# Mutating a minibinder against a Halopseudomonas DUF3261 protein

The target is a DUF3261 domain-containing protein from Halopseudomonas.

Target sequence: MLKRALGGLLLALWLSGCVMQPAPAPSLAALPVAPAQTLQLRFEHAGETHLMIGVLRRDTDSLRLALLSPQGQRLLSWQRDASGAHMESAVWQPPFDAEWLGSRLAWSLWPAEALHQAFAGSRWTLQGSPQQRAIYYRKQLIAKVKMDGHCRLIDDLDAGYQLTITVADAARNTMPCPSF

Starting binder: DIVEEIKEVLQELEEVAKYFFGGEPVEERGFLVDFIFEPNDPEDKEALKTVLFIIFGNLLEILEKMKDDEDAKELYEEVLEKRDEFEELVEENQ

Predicted structure:
């Protein structure tokens, strides 16, 4: 009984230590100040699909995101500032944390140069082209990103999530993004 | 109940639209006003227009699929009316 419990504890500690470094985020100073962007998001996990409207704003000292249901209900707010990434849930309990959301937004929406700078000196690397990105932790492929016009498709191989982001405009004439 | 959720959202959308484009005060600033949008920023007003038109379109699409619900039919007409009012409000304040 005691020997089995000790062996299980030691194994759990070793497995946890290999995967736990969060991906560095680009500095706020490295990102351009931009107007609010309207995003349509399709989050897929475990056979479930969640549709959301996102409004993303970059200010001088913060990056902020509001997520809404397709009907316009407040789902959560997210922000990143000098103290890190934070979330406030209003109606919905997301299956992800603030750091996860921030990283996947950055990998899909930000310039490769900003990501290279953020990853420098860490165990994270970015490889790819203007249309495709592969994100590694050490030698493990964590995520693939496809970028095609107004579409960003993130396949999170480590967590088993898929996120499709469509940058919307006021004309309401958005072409559908490909599905995975 | 989806009909009641839509009624609540529609009321909030109207208040936000009147605040940004109609010059009417709000007693309690909502999530979008406090967190994302600055009322005096022209680019934020453009982003808000985009969000509201997407939501109006989504609401109409949801209600159109509820063929046999009489409350949904009434609400569909109300959403159309509110969208038209919003379009007029935006045009008057350009």
């Amino acid at each position: 009984m005691l020997k089995r419990a000790l062996g299980g504890l030691l194994l759990a500690l070793w497995l946890s230590g290999c995967v736990m470094q969060p991906a560095p985020a680009p500095s706020l100073a490295a990102l351009p100040v931009a107007p609010a962007q309207t995003l349509q998001l399709r989050f897929e996990h475990a056979g479930e699909t969640h549709l959301m409207i996102g409004v993303l704003r970059r200010d001088t000292d913060s990056l902020r995101l509001a997520l809404l249901s397709p009907q316009g209900q407040r789902l959560l707010s997210w922000q990143r500032d000098a103290s890190g990434a934070h979330m406030e849930s209003a109606v919905w309990q997301p299956p992800f944390d603030a750091e996860w959301l921030g990283s996947r937004l950055a990998w899909s929406l930000w310039p490769a140069e900003a990501l290279h700078q953020a990853f420098a000196g860490s165990r994270w690397t970015l490889q790819g082209s203007p249309q495709q990105r592969a994100i590694y932790y050490r030698k493990q492929l964590i995520a693939k990103v496809k970028m095609d016009g107004h579409c960003r498709l993130i396949d999170d191989l480590d967590a088993g999530y898929q996120l499709t982001i469509t940058v919307a405009d006021a004309a309401r004439n958005t072409m559908p993004c490909p599905s995975f | 109940d989806i009909v009641e959720e839509i009624k609540e959202v529609l009321q909030e959308l109207e208040e936000v639209a009147k605040y940004f484009f109609g010059g009417e005060p709000v007693e309690e600033r909502g999530f979008l006003v406090d967190f994302i949008f600055e009322p005096n920023d022209p680019e934020d007003k453009e982003a808000l227009k985009t969000v509201l038109f997407i939501i109006f379109g989504n609401l109409l699409e949801i209600l159109e699929k509820m063929k046999d619900d009489e409350d949904a039919k009434e609400l569909y007409e109300e959403v159309l009316e509110k969208r038209d009012e919003f379009e007029e409000l935006v045009e008057e304040n350009q």

All structures and binding effects here were computed, not measured.

## Trial 1: L32A, D44E, F53L

For this variant, predicted affinity fell relative to the starting design, which remained the parent. Shortening the binder's L32 and F53 cost their contacts with the target's L68 and R172, respectively. E44 kept the salt bridge that D44 had made with the target's R57, so lost packing seemed the likelier cause, though no mutation was tested alone.

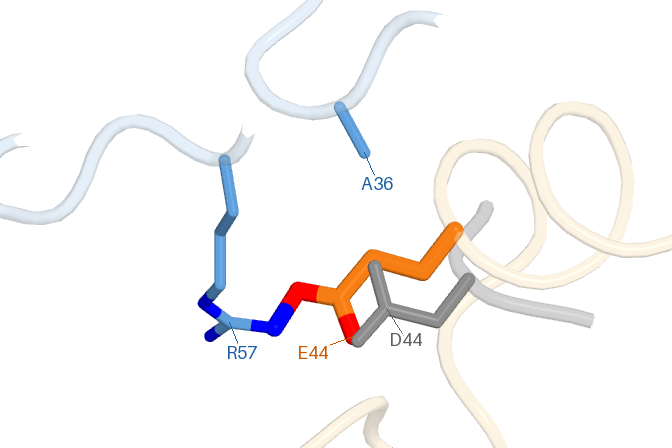
D44E beside the target's A36 and R57, with the old side chain in gray, the new one in orange and target residues in blue. Here and below, any dashes link polar atoms that lie close in one sampled model; the description keeps to bonds found in a majority of the models.

## Trial 2: D41E

D41E behaved as an improved binder in the prediction and became the parent. Surprisingly, this loop position gave up its salt bridge to the target's R57. The gains came elsewhere: the binder's F37 and D44 reached the target's A36, D44 through a hydrogen bond to its backbone, and the binder's T50 met the target's A168. The longer side chain may have let its neighbors settle more snugly.

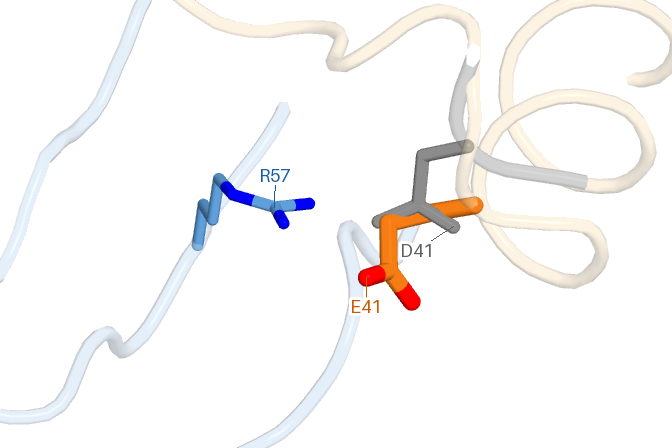
D41E shown with the target's R57.

## Trial 3: F37L

When it came to F37L, predicted binding got worse. The binder's loop phenylalanine had rested on the target's A36 and V55, whereas leucine only grazed R57, and neighboring loop contacts slipped too. Both residues are hydrophobic, so the ring's size and shape probably mattered. The parent kept F37.

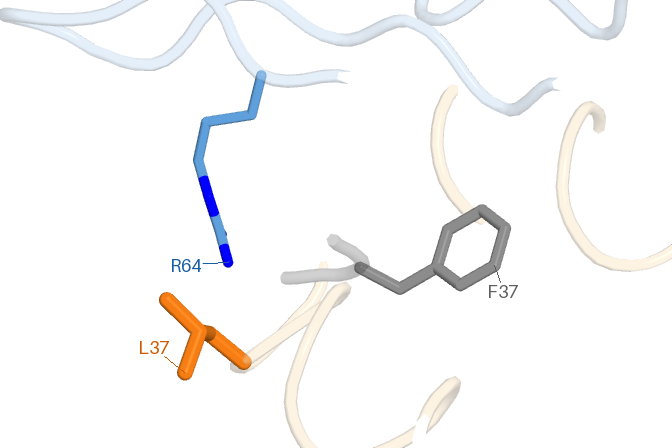
F37L near the target's R64, with the old binder laid onto the new pose.

## Trial 4: A47G, V51G, N58V

The modelled effect on target engagement was a large reduction, and the variant was dropped. No reliable bound arrangement emerged, so only the old contacts offered clues. In the parent's second helix, A47 and V51 had lain against the target's A36 and T38, respectively, and N58 had hydrogen-bonded to the backbone of the target's P70. Glycines strip away packing and tend to destabilize helices, while valine's side chain cannot hydrogen-bond. Any of these could have contributed.

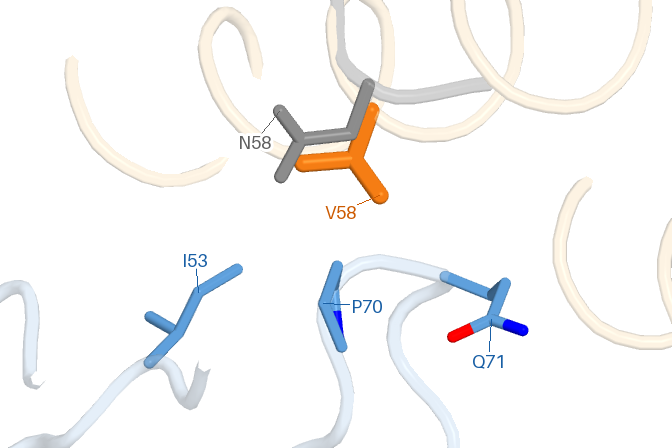
N58V near the target's I53, P70 and Q71, with the variant laid onto the earlier design's pose.

## Trial 5: E38K, V51A, N58D

Adding these mutations was expected to make binding weaker, so the parent stayed. The binder's K38 found a salt bridge with the target's D59 but put a positive charge beside R57. Its A51 scarcely reached the target's T38. Its D58 still touched the target's P70 but lost the backbone hydrogen bond, plausibly because aspartate lacks asparagine's donor group.

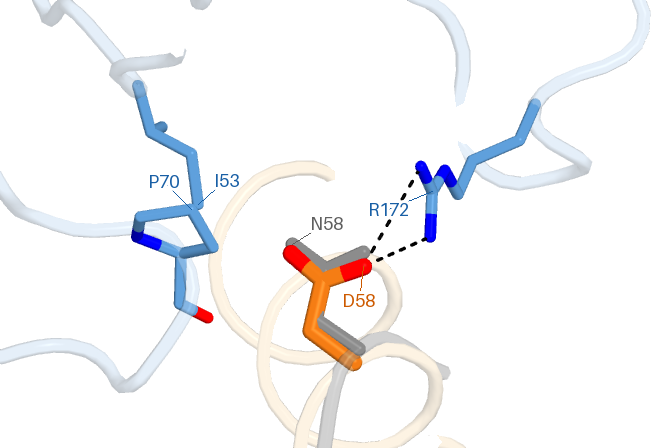
N58D among the target's I53, P70 and R172.

## Trial 6: I55V, L59Q

Together, these mutations pushed predicted binding upward, and both were carried forward. In the second helix, the binder's smaller V55 traded the target's I53 for Q71 while staying against G72. Leucine at binder position 59 had only leaned on the target's Q71, but glutamine also hydrogen-bonded to its backbone. E5 and I6 in the binder's first helix engaged that residue too, as I62 let go. An exposed loop backbone offers polar partners, which probably suited the amide.

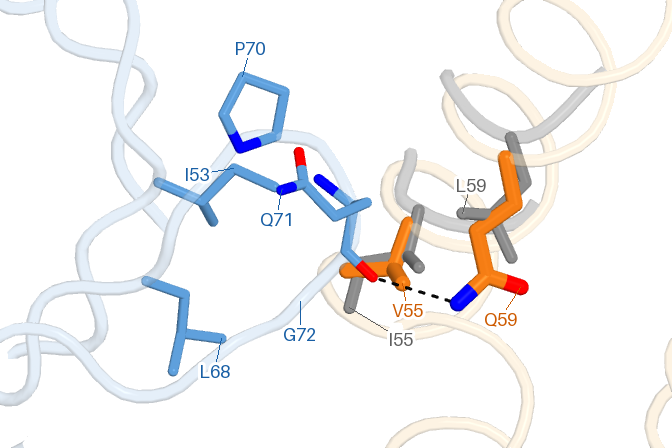
I55V and L59Q with the target's I53, L68, P70, Q71 and G72.

## Trial 7: F35N, V51F

For this variant, computed affinity stayed about level, and the parent was kept. The binder's N35 preserved a main-chain hydrogen bond to the target's R64 but lost the ring's packing on R64, A66, S77 and Q79. Meanwhile, the binder's F51 extended beyond the target's T38 onto its hydrophobic I53, V55 and L68. One change may have offset the other.

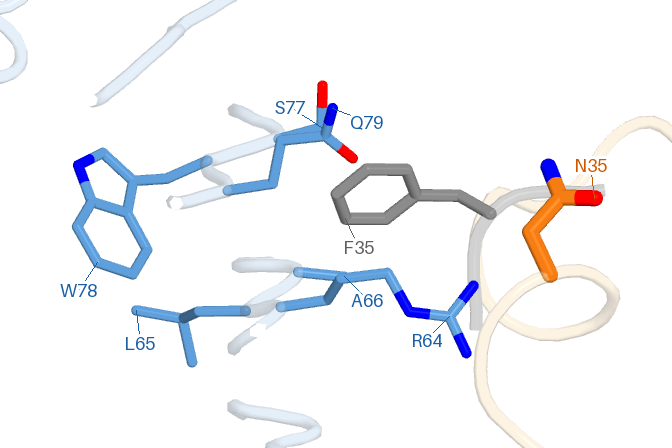
F35N beside the target's R64, L65, A66, S77, W78 and Q79.

## Trial 8: L32E, V51L

This variant behaved much like the parent in the model and was not adopted. The binder's E32 left the target's L68 for R74, where it also sat near the like charge of the target's E88. The binder's L51 kept the target's T38 and added I53, a natural partner for leucine. That gain may have balanced the loop's thinner packing.

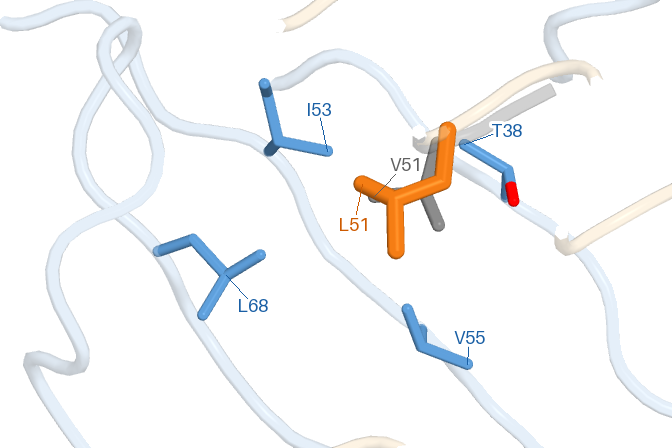
V51L with the target's T38, I53, V55 and L68.

## Trial 9: E5I, F35L, N58S

With these mutations, predicted binding got worse, and none was kept. Each removed a hydrogen bond to the target: binder position 5 to Q71, position 35 to R64 and position 58 to the P70 backbone. Serine was probably too short to stand in for asparagine. Every replacement of N58 had now broken that bond or the pose, although always alongside other mutations.

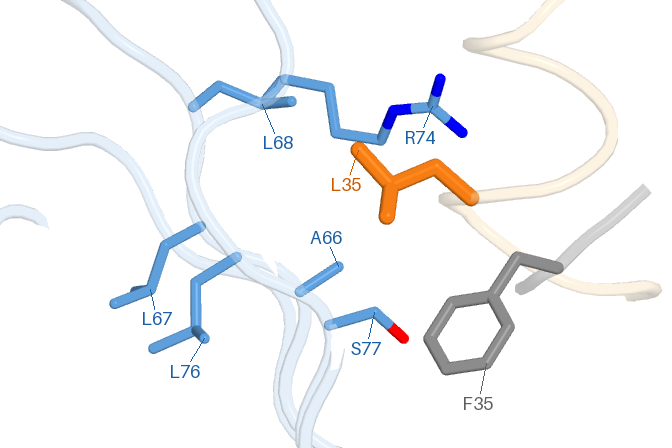
F35L near the target's A66, L68, R74 and S77, with the old binder laid onto the new pose.

## Trial 10: F31E, E38D, D44V

The predicted effect on engagement was a steep drop, leaving the parent in place. The binder's F31 had covered the target's A66, L68, R74 and S77, a partly hydrophobic patch ill suited to a charge, and glutamate touched only Q73. Valine at binder position 44 could form neither the salt bridge to the target's R57 nor the hydrogen bond to A36. Losing these anchors probably mattered more than E38D, which removed only a marginal contact.

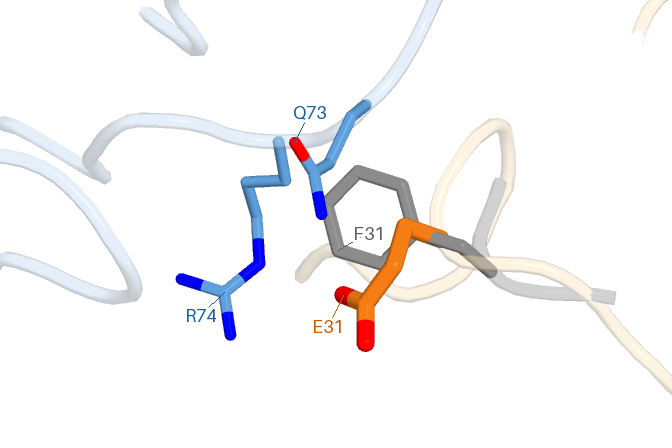
F31E near the target's Q73 and R74, with the old binder laid onto the new pose.

## Trial 11: E5T, I54Y

Adding this pair was predicted to make little difference, so the parent stood. The binder's T5 still touched the target's Q73 but lost Q71. Its Y54 gave up the target's I53, kept Q40, reached A168 and R172, and hydrogen-bonded to T174. The new contacts may simply have repaid the lost ones.

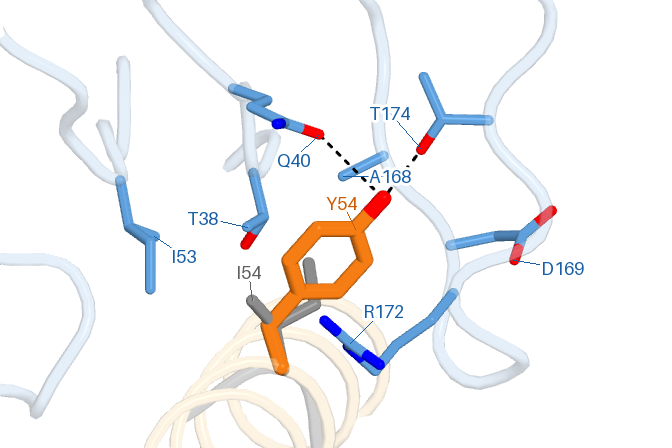
I54Y with the target's T38, Q40, I53, A168, D169, R172 and T174.

## Trial 12: L32M

Basically, L32M left predicted binding where it was and was not carried forward. Methionine lay against the target's L68 just as leucine had, as might be expected from a hydrophobic side chain of similar size.

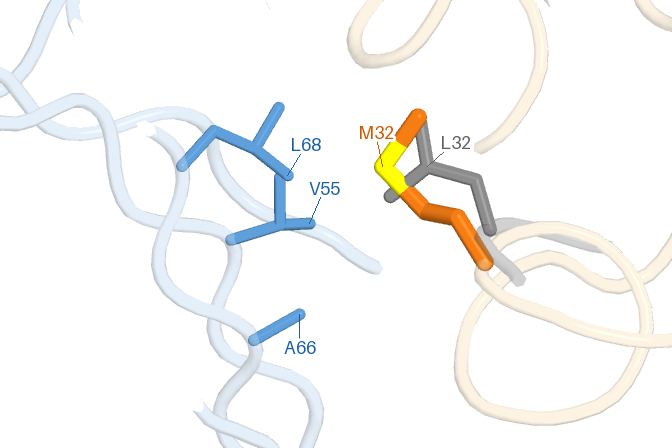
L32M beside the target's V55, A66 and L68.

## Trial 13: D34V

For D34V, modelled affinity held roughly steady, and the parent was unchanged. Neither side chain made a lasting contact with the target. The surrounding binder loop rearranged, gaining contacts with the target's R74 and L68 while losing others with A66 and S77, apparently an even exchange.

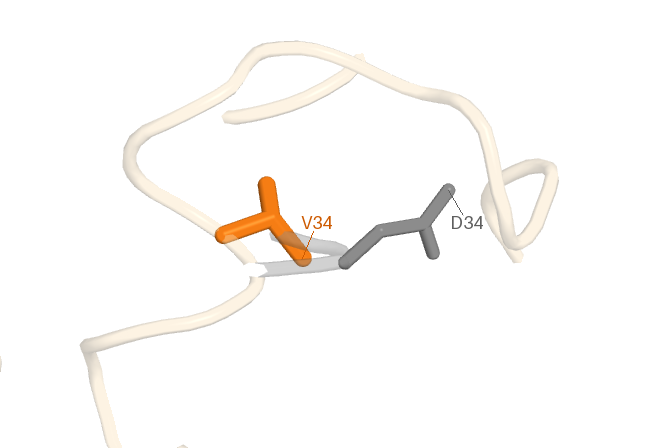
D34V, with the old binder laid onto the new pose and no target residue close enough to draw.

## Trial 14: I6L, V9E, Q59L

This variant was predicted to be a poorer binder and was set aside. The binder's L6 still met the target's Q71, but its E9 lost the target's G72. Restoring leucine at binder position 59 erased the hydrogen bond to the target's Q71 backbone, and the binder's E5 lost its hold on that residue too. This supported a role for Q59 without isolating it.

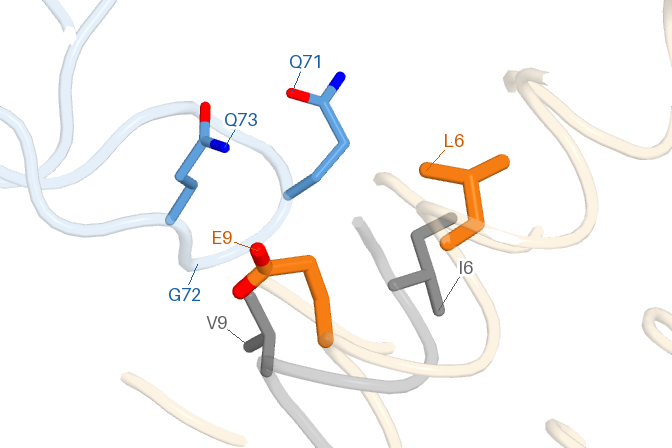
V9E and I6L facing the target's Q71, G72 and Q73.

## Trial 15: E5Q, V9N, V51L

Here, predicted binding got better, and the variant became the parent. In the first helix, the binder's Q5 kept glutamate's hydrogen bond to the target's Q71. Its N9 retained valine's packing on the target's G72 and Q73 and added a hydrogen bond to the Q71 backbone. The binder's L51 shifted from the target's T38 to I53. Neutral amides seemed to suit this glutamine-rich loop, though the credit belonged to the whole set.

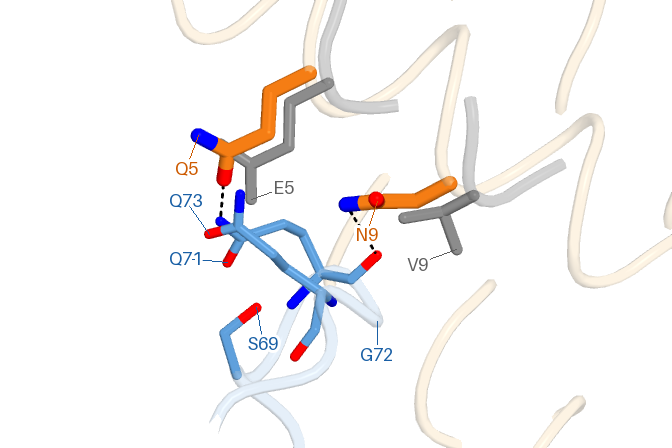
E5Q and V9N with the target's S69, Q71, G72 and Q73.

## Trial 16: I2V, F35Y, I62V

The computed effect on engagement was negligible, and the parent was retained. The binder's Y35 kept the ring's packing and added hydrogen bonds to the target's R57, W78 and Q79. At the target's Q71, the binder's V62 gained contact, but V2 lost it and Q5 lost its hydrogen bond. Extra bonds in one place did not guarantee a net gain.

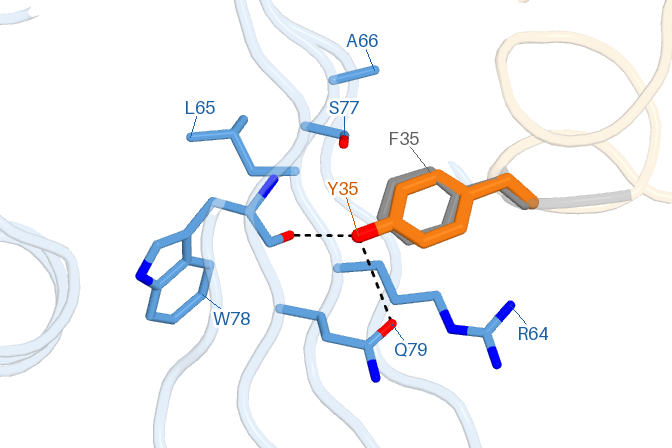
F35Y beside the target's R64, L65, A66, S77, W78 and Q79.

## Trial 17: E41D, V55A

Adding these mutations left expected binding about the same, so neither was kept. Back at aspartate, binder position 41 lost the target's P35 and only brushed R57. The binder's A55 made just glancing contact with the target's I53 and P70–G72 loop. Given these losses and the earlier benefit of D41E, the contacts did not explain the tie.

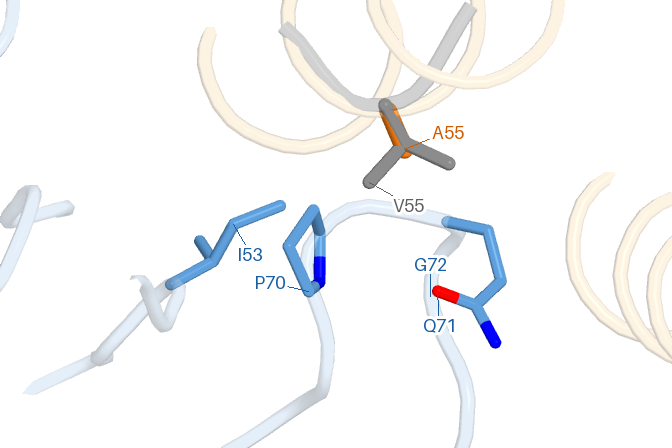
V55A near the target's I53, P70, Q71 and G72.

## Trial 18: G30V, F37N, V55S

This combination pushed predicted binding downward and was discarded. The binder's V30 made no stable contact, and its S55 reached the target about as faintly as alanine had. Its N37 lost the target's A36 and V55, just as leucine did. Since F37L alone had been unfavorable, the missing ring was the leading suspect.

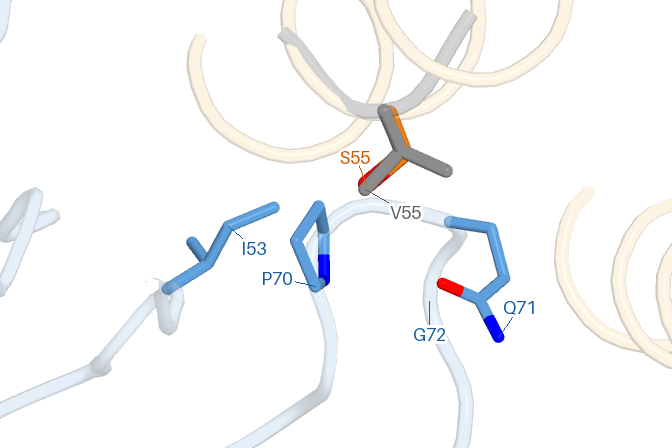
V55S near the target's I53, P70, Q71 and G72.

## What this target wants from a binder

The best design came from trial 15 and carried E5Q, V9N, D41E, V51L, I55V and L59Q. It was predicted to bind far better than the starting design, with a confidently modelled interface.

Final binder: DIVEQIKENLQELEEVAKYFFGGEPVEERGFLVDFIFEPNEPEDKEALKTLLFIVFGNQLEILEKMKDDEDAKELYEEVLEKRDEFEELVEENQ

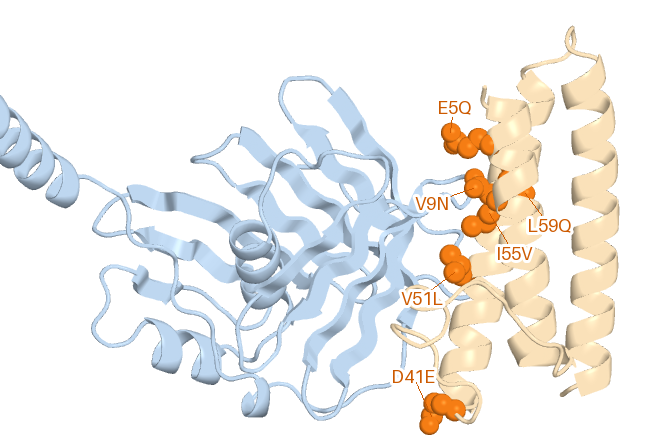
The final complex, with the target in pale blue, the binder in pale orange and side chains that differ from the start as orange spheres.

Around the target's P70–Q73 loop, the predictions favored neutral amides. The binder's N9, N58 and Q59 hydrogen-bonded to the loop's backbone, and Q5 also bonded to the target's Q71. Every variant that replaced N58 or Q59 fared worse, though none changed either alone.

Across the target's strands, they favored hydrophobic packing. Binder F37 had the clearest support, with F31 and the untested I36 lying on the same sheet. Binder position 51 accommodated valine, leucine or phenylalanine, whereas alanine and glycine appeared only in poorer variants. Position 55 did well with valine and tolerated alanine. Positions 32, 34, 35 and 54 allowed some variety.

Near the target's A36 and R57, the predictions favored aspartate at binder position 44 and glutamate at 41, even though the latter cost a salt bridge. They argued against removing the binder's rings at 31 and 37 and, more tentatively, against glycines in its second helix or a positive charge beside the target's R57.